# Interface mutations in an antibody Fv against SsrA-binding protein

Target, bacterial SsrA-binding protein: MKVFAENRKARNSYEFLEFIESGIVLSGSETKSVRNGGASLIDAFAIIEDEEIWIRELNIERYKYSNEDEYDPRRTRKLLLHKKEIKRLIGLTSVKGNSLIAIKLFEKNGFIKVDLALAKGKKNYDKRKKITSKQHKKEMKDYGPT

Starting Fv, numbered sequentially along each chain: VH: QVQLQESGPGLVKPSETLSLTCTVSGFSIKNGGFHWVRQAPGKGLEWLGVIYFAGGTQYNTPFTSRLTISVDTSKNQFSLKLSSVTAADTAVYYCARSHLNAFDHWGQGTLVTVSS VL: EIVLTQSPDFQSVTPKEKVTITCRASQSVYKNLHWYQQKPDQSPKLLIKHATTLESGIPSRFSGSGSGTDFTLTINSLEAEDAATYYCQQTYTNLYTFGQGTKLEIK

The two are predicted to dock like this:
């Protein structure tokens, strides 16, 4: 399984409750760019709109051999899930504080797929009165919401 | 027919928290982006932030420490809380819904005055 | 932060004339630009989405053009009801911004 992009820092900000695999609608040139390392998931998240699921803030660099005149590298892109699964995710995200974040772009059976996480934001862990100040300082410096 | 309606106190004292609610009818709060925008008297529009039911929140940079946007799905409402207000926060506050990023529905706006 | 600069700030116009308002972005926003009309004491109303697409229910005298950094709102034959303030908005980044507004008045 080839991984094209990963958001490794997401685990520092979120507790992952469930993983959902989805397809993604890409143009031919976007597919080539992803396969050439042109994708970034740093700020990427999923939303539900018009009973569909979309990925926001996925950055795909313009493929250098493309002749597209007006290419938007951060355009909102449609994710592919069955309607039953979308309805299930609507129910699951009704729980307070839950979000859908995109954690991985990878290849499966010749297609580019997105690994989504149903995730809950971590509270700052402020039991550091009982933990050394050094450990507390290390944890506090590393992570905030993006 | 989609309608958005702001509600909350029109007068807030300095240093207190401004709290507003937007009631959404004719459309589910679970679908799309839901925004707060304000307009100081005689000034332009200022985007404050958004909540996506499944995608969390994003706040405009000046407000990240003071602003909280939340949703109540049982009432089909979303809310704004802006802490530590000053006279500079006096404005008409609008709630709005986005579809593919365009703000296609707006509330009528509610004036909030920050005054002693 | 992407700054949108509208031109002109203010324009007094005669009915039936063609009116052009420009919006310039400090960096490319591609087609992620929208136009709103705000009449006095009213909330904004979406006119044009994604630079060029007319919103349903908006009169065909309104049109939008451009991409990248330079955008134009055109009112082909101005009517008295079009006296308003017009705003452009970019949604390319997570930090949405509006232009400063263009006020149109009827002579």
């Amino acid at each position: 399984m080839k991984v094209f992009a990963e958001n490794r820092k997401a685990r520092n900000s979120y507790e992952f409750l469930e993983f959902i695999e989805s397809g993604i609608v890409l143009s031919g040139s976007e597919t080539k760019s992803v396969r050439n390392g042109g994708a970034s998931l740093i700020d990427a998240f999923a939303i539900i709109e018009d009973e569909e699921i979309w990925i926001r803030e996925l950055n795909i660099e313009r493929y250098k051999y493309s002749n597209e005149d007006e290419y938007d590298p951060r355009r909102t892109r449609k994710l592919l899930l069955h309607k039953k699964e979308i309805k299930r995710l609507i129910g699951l995200t009704s729980v307070k504080g839950n979000s859908l974040i995109a954690i991985k772009l990878f290849e499966k059976n010749g297609f580019i797929k997105v690994d989504l996480a149903l995730a809950k934001g971590k509270k700052n862990y402020d039991k550091r009165k009982k933990i050394t100040s050094k450990q507390h300082k290390k944890e506090m410096k590393d992570y905030g919401p993006t | 027919q989609v309608q958005l309606q702001e509600s909350g106190p029109g007068l807030v004292k300095p240093s207190e928290t401004l709290s507003l609610t937007c009631t959404v009818s004719g459309f589910s709060i679970k679908n799309g982006g839901f925004h707060w925008v304000r307009q100081a008297p005689g000034k332009g529009l200022e985007w404050l932030g958004v909540i996506y039911f499944a995608g969390g929140t994003q706040y405009n940079t000046p407000f990240t420490s003071r602003l909280t946007i939340s949703v109540d799905t049982s009432k089909n409402q979303f809310s704004l809380k802006l802490s530590s207000v000053t006279a500079a926060d006096t404005a008409v506050y609008y709630c709005a819904r986005s579809h593919l990023n365009a703000f296609d529905h707006w509330g009528q706006g509610t004036l909030v005055t920050v005054s002693s | 932060e992407i700054v949108l600069t509208q031109s002109p700030d203010f324009q007094s116009v005669t009915p039936k004339e063609k009116v052009t308002i420009t919006c310039r972005a400090s960096q490319s926003v591609y087609k992620n630009l929208h136009w709103y009309q705000q009449k006095p004491d009213q909330s904004p109303k979406l006119l044009i989405k994604h630079a060029t697409t007319l919103e349903s229910g908006i009169p065909s005298r309104f049109s939008g053009s451009g991409s990248g950094t330079d955008f134009t709102l055109t009112i082909n034959s101005l009517e008295a009801e079009d006296a308003a303030t017009y705003y452009c908005q970019q949604t390319y980044t997570n930090l949405y911004t509006f232009g400063q507004g263009t006020k149109l008045e009827i002579k």

All structures and binding effects described here are computed predictions, not experimental measurements.

## The heavy-chain loops

Following heavy K30L/A54W, the Fv is predicted to bind far less tightly than the starting design, which remains the incumbent. Heavy K30 originally hydrogen-bonds to target S94, while heavy A54 rests against target I48 and T93 and pairs its backbone with that of target L100. The variant has no reliable pose. Tryptophan may crowd this site, but neither mutation is tested alone.

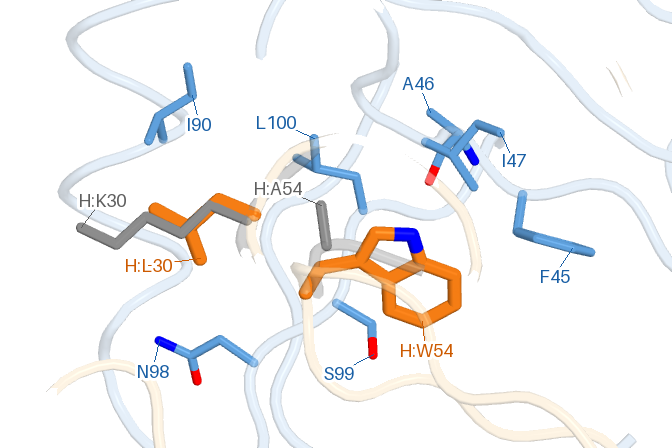
Heavy K30L/A54W overlaid on the earlier pose near target I47, I90 and L100, with old side chains gray, new ones orange and target residues blue. In every panel, a dashed line is a polar contact in that particular model; the text counts only contacts that most of the models share.

Heavy Y52N/light N94L vs. the incumbent: much weaker predicted binding, with no dependable placement. In the incumbent, heavy Y52 lies against target F45 and I47 and hydrogen-bonds to target R56, and light N94 touches target E57. Losing the aromatic ring or placing leucine beside an acid could each be costly.

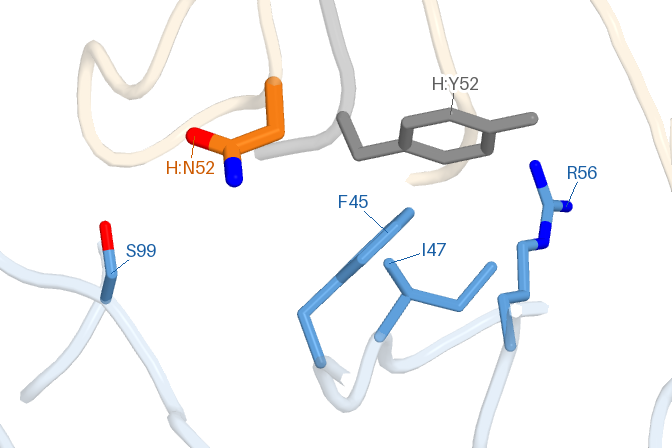
Heavy Y52N with target F45, I47 and R56.

The model suggests that heavy N31R leaves affinity far lower than before. The CDR-H1 asparagine contacts target E49 and hydrogen-bonds to the backbone of target D50. Arginine might seem suited to these acids, but the binding mode becomes uncertain, perhaps because the backbone contact needs a short side chain.

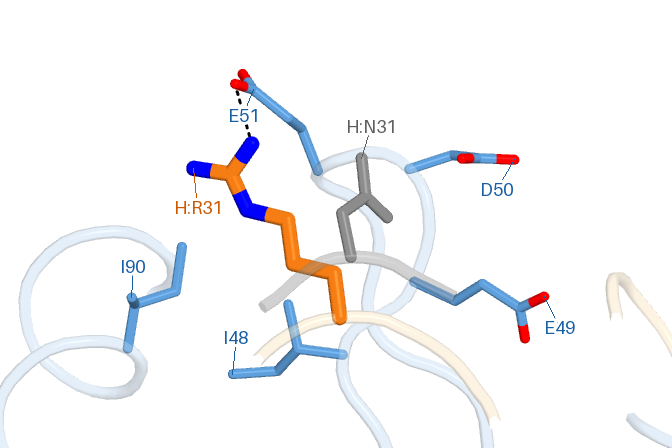
Heavy N31R with target E49, D50 and E51.

Following heavy N101G, the Fv is expected to bind much less tightly. Glycine removes the CDR-H3 side chain that hydrogen-bonds to target R56 and may also loosen the loop. No convincing complex emerges.

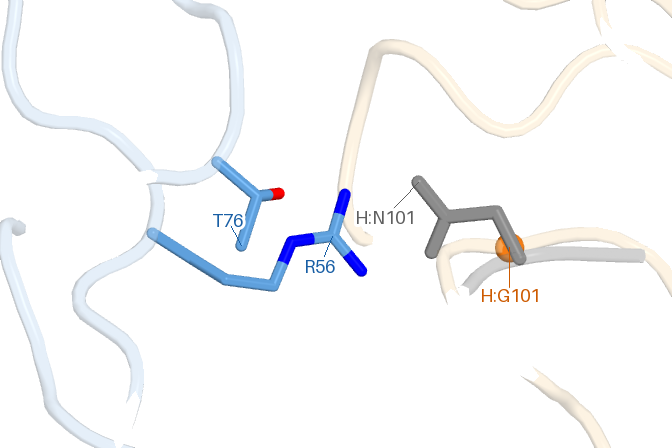
Heavy N101G with target R56 and T76.

Heavy F53Y vs. the incumbent: far weaker in the model. The phenylalanine sits against target T93 and S94 in a helix, where there may be no room for an added hydroxyl. The variant's pose is too uncertain to confirm this.

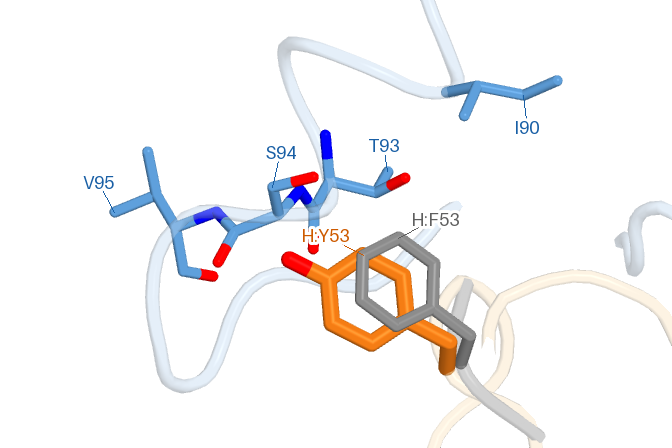
Heavy F53Y overlaid on the earlier pose near target I90, T93 and S94.

## The target loop from Y71 to T76

The model suggests that light Y30H lowers affinity sharply, and it cannot place the variant reliably. The tyrosine covers target Y71, D72 and P73, a surface that the smaller, more polar histidine ring probably fills less well.

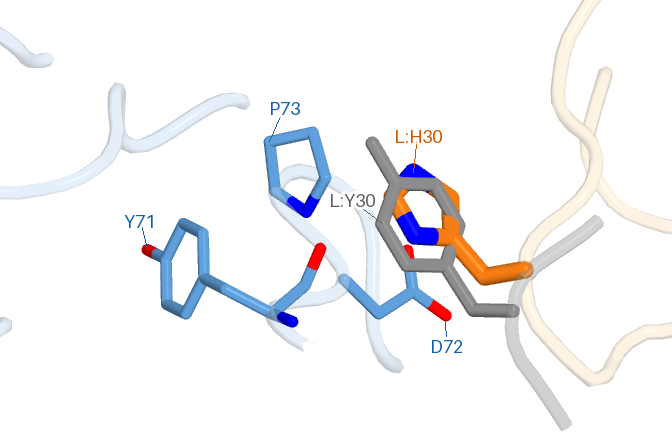
Light Y30H with target Y71, D72 and P73.

Following heavy N101R, the Fv is predicted to bind more tightly, and this variant becomes the incumbent. The hydrogen bond to target R56 gives way to bonds with target T76 and the backbone of target R74. Arginine's reach and hydrogen-bond donors apparently outweigh the cost of lying near the positive charge of target R56.

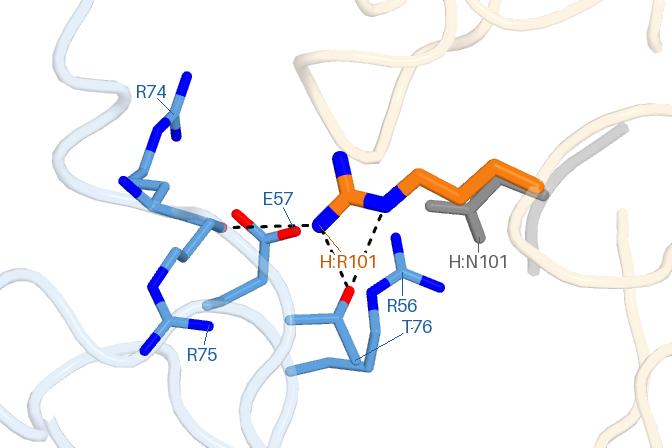
Heavy N101R with target R56, R74 and T76.

## CDR-H2 and the other contact loops

Heavy G55S vs. the incumbent: about equivalent in predicted binding, so the mutation is not kept. Glycine only grazes target F45, A46, I47 and S99. Serine settles against target F45, a contact that seems to add little.

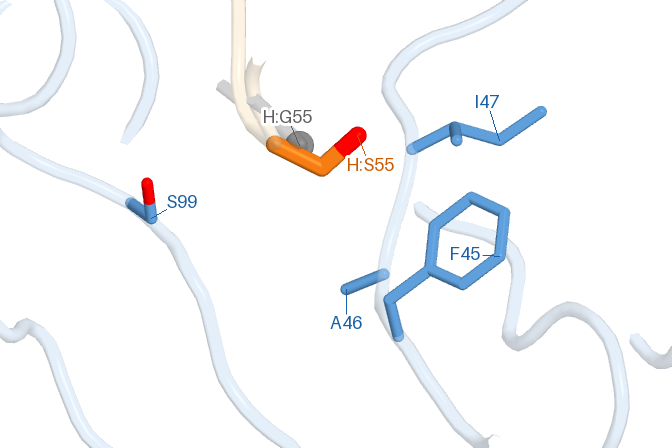
Heavy G55S with target F45, A46, I47 and S99.

The model suggests that heavy G55F leaves affinity much lower, with no trustworthy pose. Although target F45 and I47 offer a hydrophobic surface, a position that accepts glycine or serine may be too cramped for a ring.

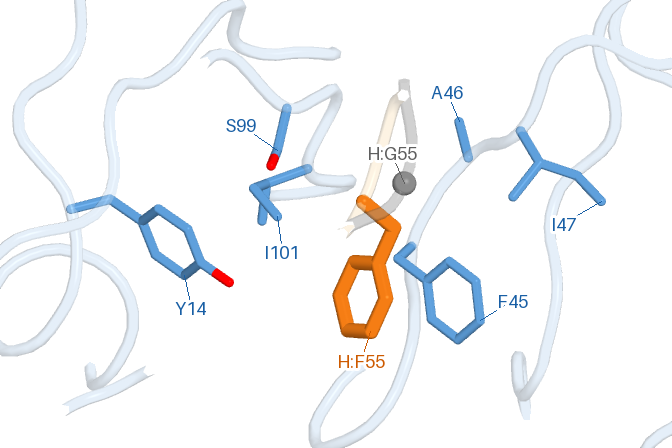
Heavy G55F with target Y14, F45 and I47.

Following light N32R/T93D, binding is expected to be far weaker. Light N32 hydrogen-bonds to target D72 in the incumbent, while light T93 makes no lasting contact. Arginine may be too long to preserve that bond, but the variant's placement is unresolved and the aspartate could also contribute.

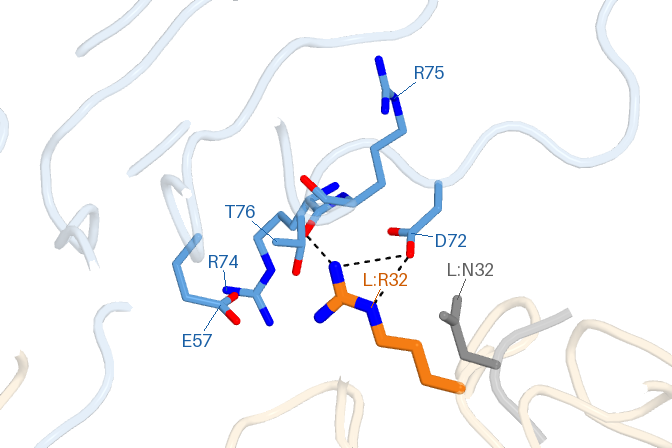
Light N32R with target E57, D72 and R74.

Heavy F53K/R101Y vs. the incumbent: much weaker computed binding. The pair replaces both the ring against target T93 and S94 and the arginine that bonds to target R74 and T76. The resulting complex is ill-defined, and the two effects cannot be separated.

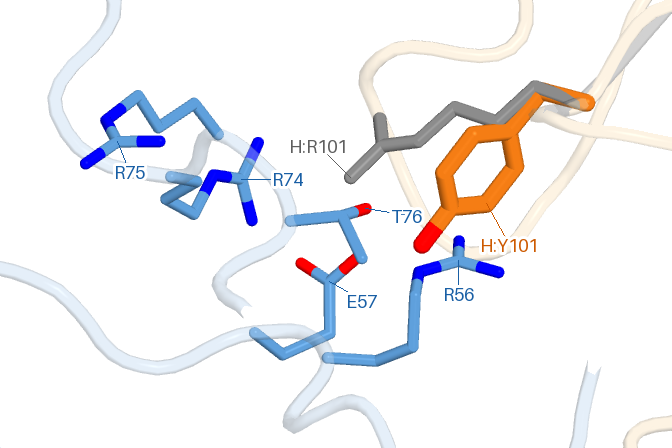
Heavy R101Y overlaid on the earlier pose near target R56, R74 and T76.

The model suggests that heavy F53N leaves affinity far higher than before, making this the new incumbent. Asparagine gives up the contact with target S94 but stays against target T93 and now hydrogen-bonds to it. Heavy N31 also gains a bond to the backbone of target E51. Given the tyrosine result, compactness together with polarity appears to matter here.

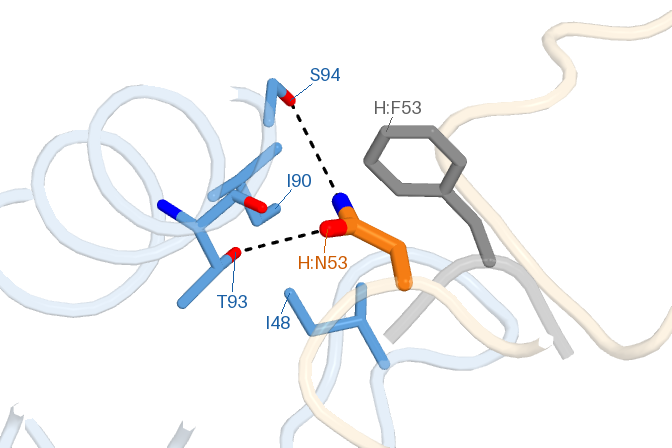
Heavy F53N with target I48, T93 and S94.

Following heavy N31R on this new background, the Fv is again predicted to bind far less tightly and lacks a credible pose. The asparagine being replaced now touches target E51 and bonds to its backbone. The repeated loss suggests that fit matters more here than complementary charge.

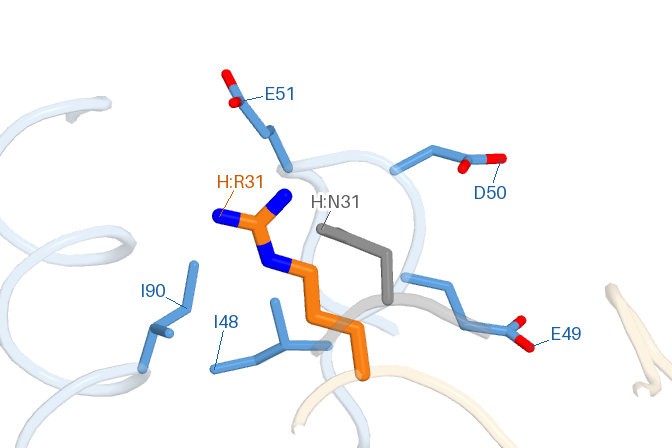
Heavy N31R with target I48, D50 and E51.

## The target strands and helix facing CDR-H2

Heavy G56R vs. the incumbent: stronger predicted binding, and the mutation is carried forward. Where glycine has no consistent contact, arginine hydrogen-bonds to target Y14 and lies along target F45 and S99. The Fv also shifts. Heavy N53 leaves target T93 to touch target I47 and bond to the backbone of target I48, heavy A54 meets target S94, and heavy N31 loses its bond to target E51. The gain may reflect both the longer side chain and this repositioning.

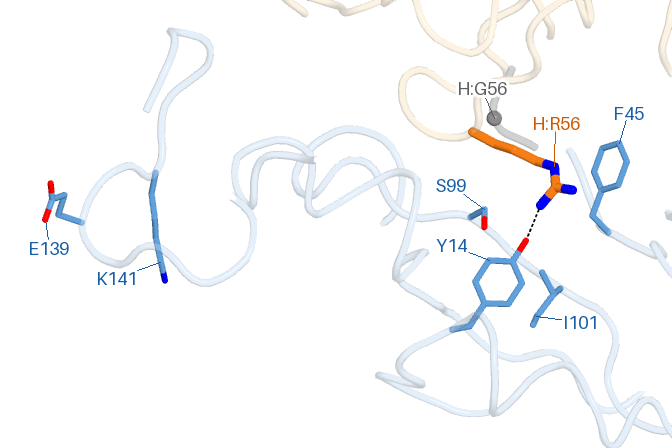
Heavy G56R with target Y14, F45 and S99.

The model suggests that heavy G33S/G55S raises affinity, and both mutations join the incumbent. Heavy S33 hydrogen-bonds to target E49 from a previously unengaged position. Heavy S55 turns glancing contacts into bonds with the backbones of target T93 and N98, and rests on target S94. Around target D50, heavy F27 gains packing and heavy N31 gains backbone bonds. Heavy H99 loses contacts with target E49 and D50, as does heavy N53 with target I47. Neither serine can take sole credit, since the neutral result for heavy G55S comes from a different pose.

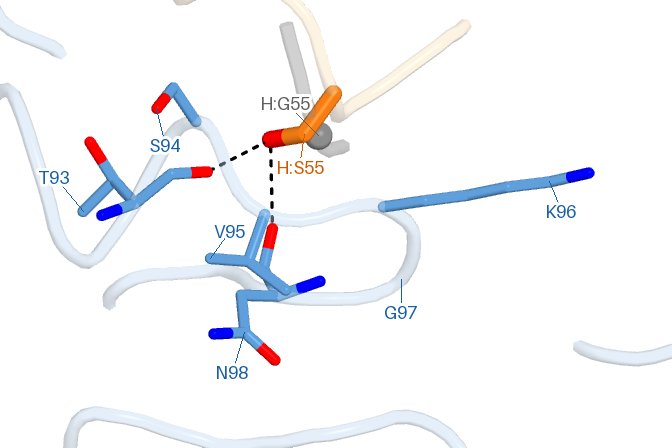
Heavy G55S with target T93, S94 and N98.

Following heavy A54E, the Fv is predicted to bind much less tightly, so the incumbent stands. Glutamate touches target S94 as alanine does, but heavy S55 loses its bond to target T93 and its packing against target S94. Heavy R97 gains a salt bridge to target D50, and heavy H99 bonds to target E49 and D50. These gains apparently cannot offset a larger, charged residue disturbing the fit at the helix, although the contacts alone do not explain so large a loss.

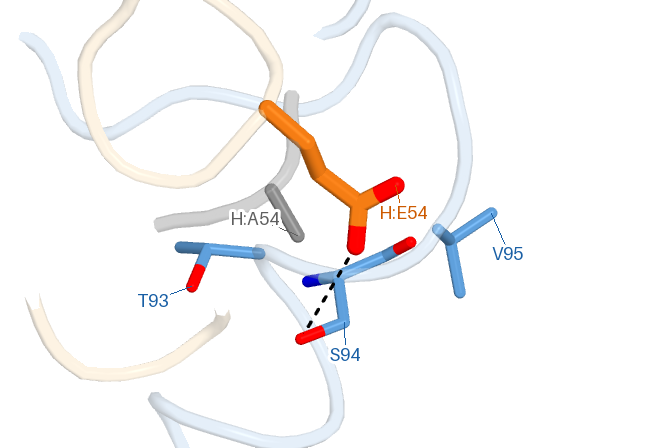
Heavy A54E with target T93, S94 and V95.

## The interface as a whole

The best design carries heavy G33S/F53N/G55S/G56R/N101R with an unchanged light chain. Its interface is modelled confidently, and its predicted binding is far stronger than that of the starting Fv.

Best design: VH: QVQLQESGPGLVKPSETLSLTCTVSGFSIKNGSFHWVRQAPGKGLEWLGVIYNASRTQYNTPFTSRLTISVDTSKNQFSLKLSSVTAADTAVYYCARSHLRAFDHWGQGTLVTVSS VL: EIVLTQSPDFQSVTPKEKVTITCRASQSVYKNLHWYQQKPDQSPKLLIKHATTLESGIPSRFSGSGSGTDFTLTINSLEAEDAATYYCQQTYTNLYTFGQGTKLEIK

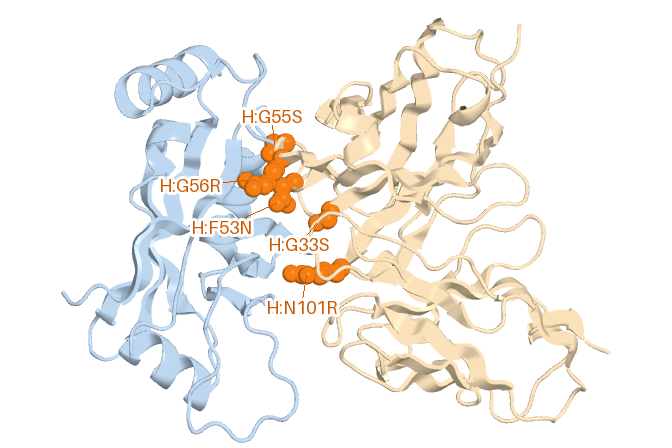
The final complex, with the target pale blue, the Fv pale orange and side chains that differ from the start as orange spheres.

The predictions favor a CDR-H2 with a compact center and larger flanks. Heavy N53, A54 and S55 fit against target I48, T93, S94 and N98, with the polar pair bonding to backbone. On either side, aromatic heavy Y52 and long heavy R56 cover target F45, and that arginine bonds to target S99 in the final pose.

Along acidic target E49 to E51, the model prefers short, neutral hydrogen-bonding residues at heavy 31 and 33, whereas heavy 101 benefits from a long donor that reaches target T76. Aromatic light Y30 and polar light N32 hold the loop around target D72, while heavy Y52, light N94 and light Y96 bond to target R56.

The predictions argue against rings at heavy 53 or 55, glutamate at heavy 54, glycine at heavy 101 and histidine at light 30. They also disfavor arginine at heavy 31, despite the negative charge of the surface it faces.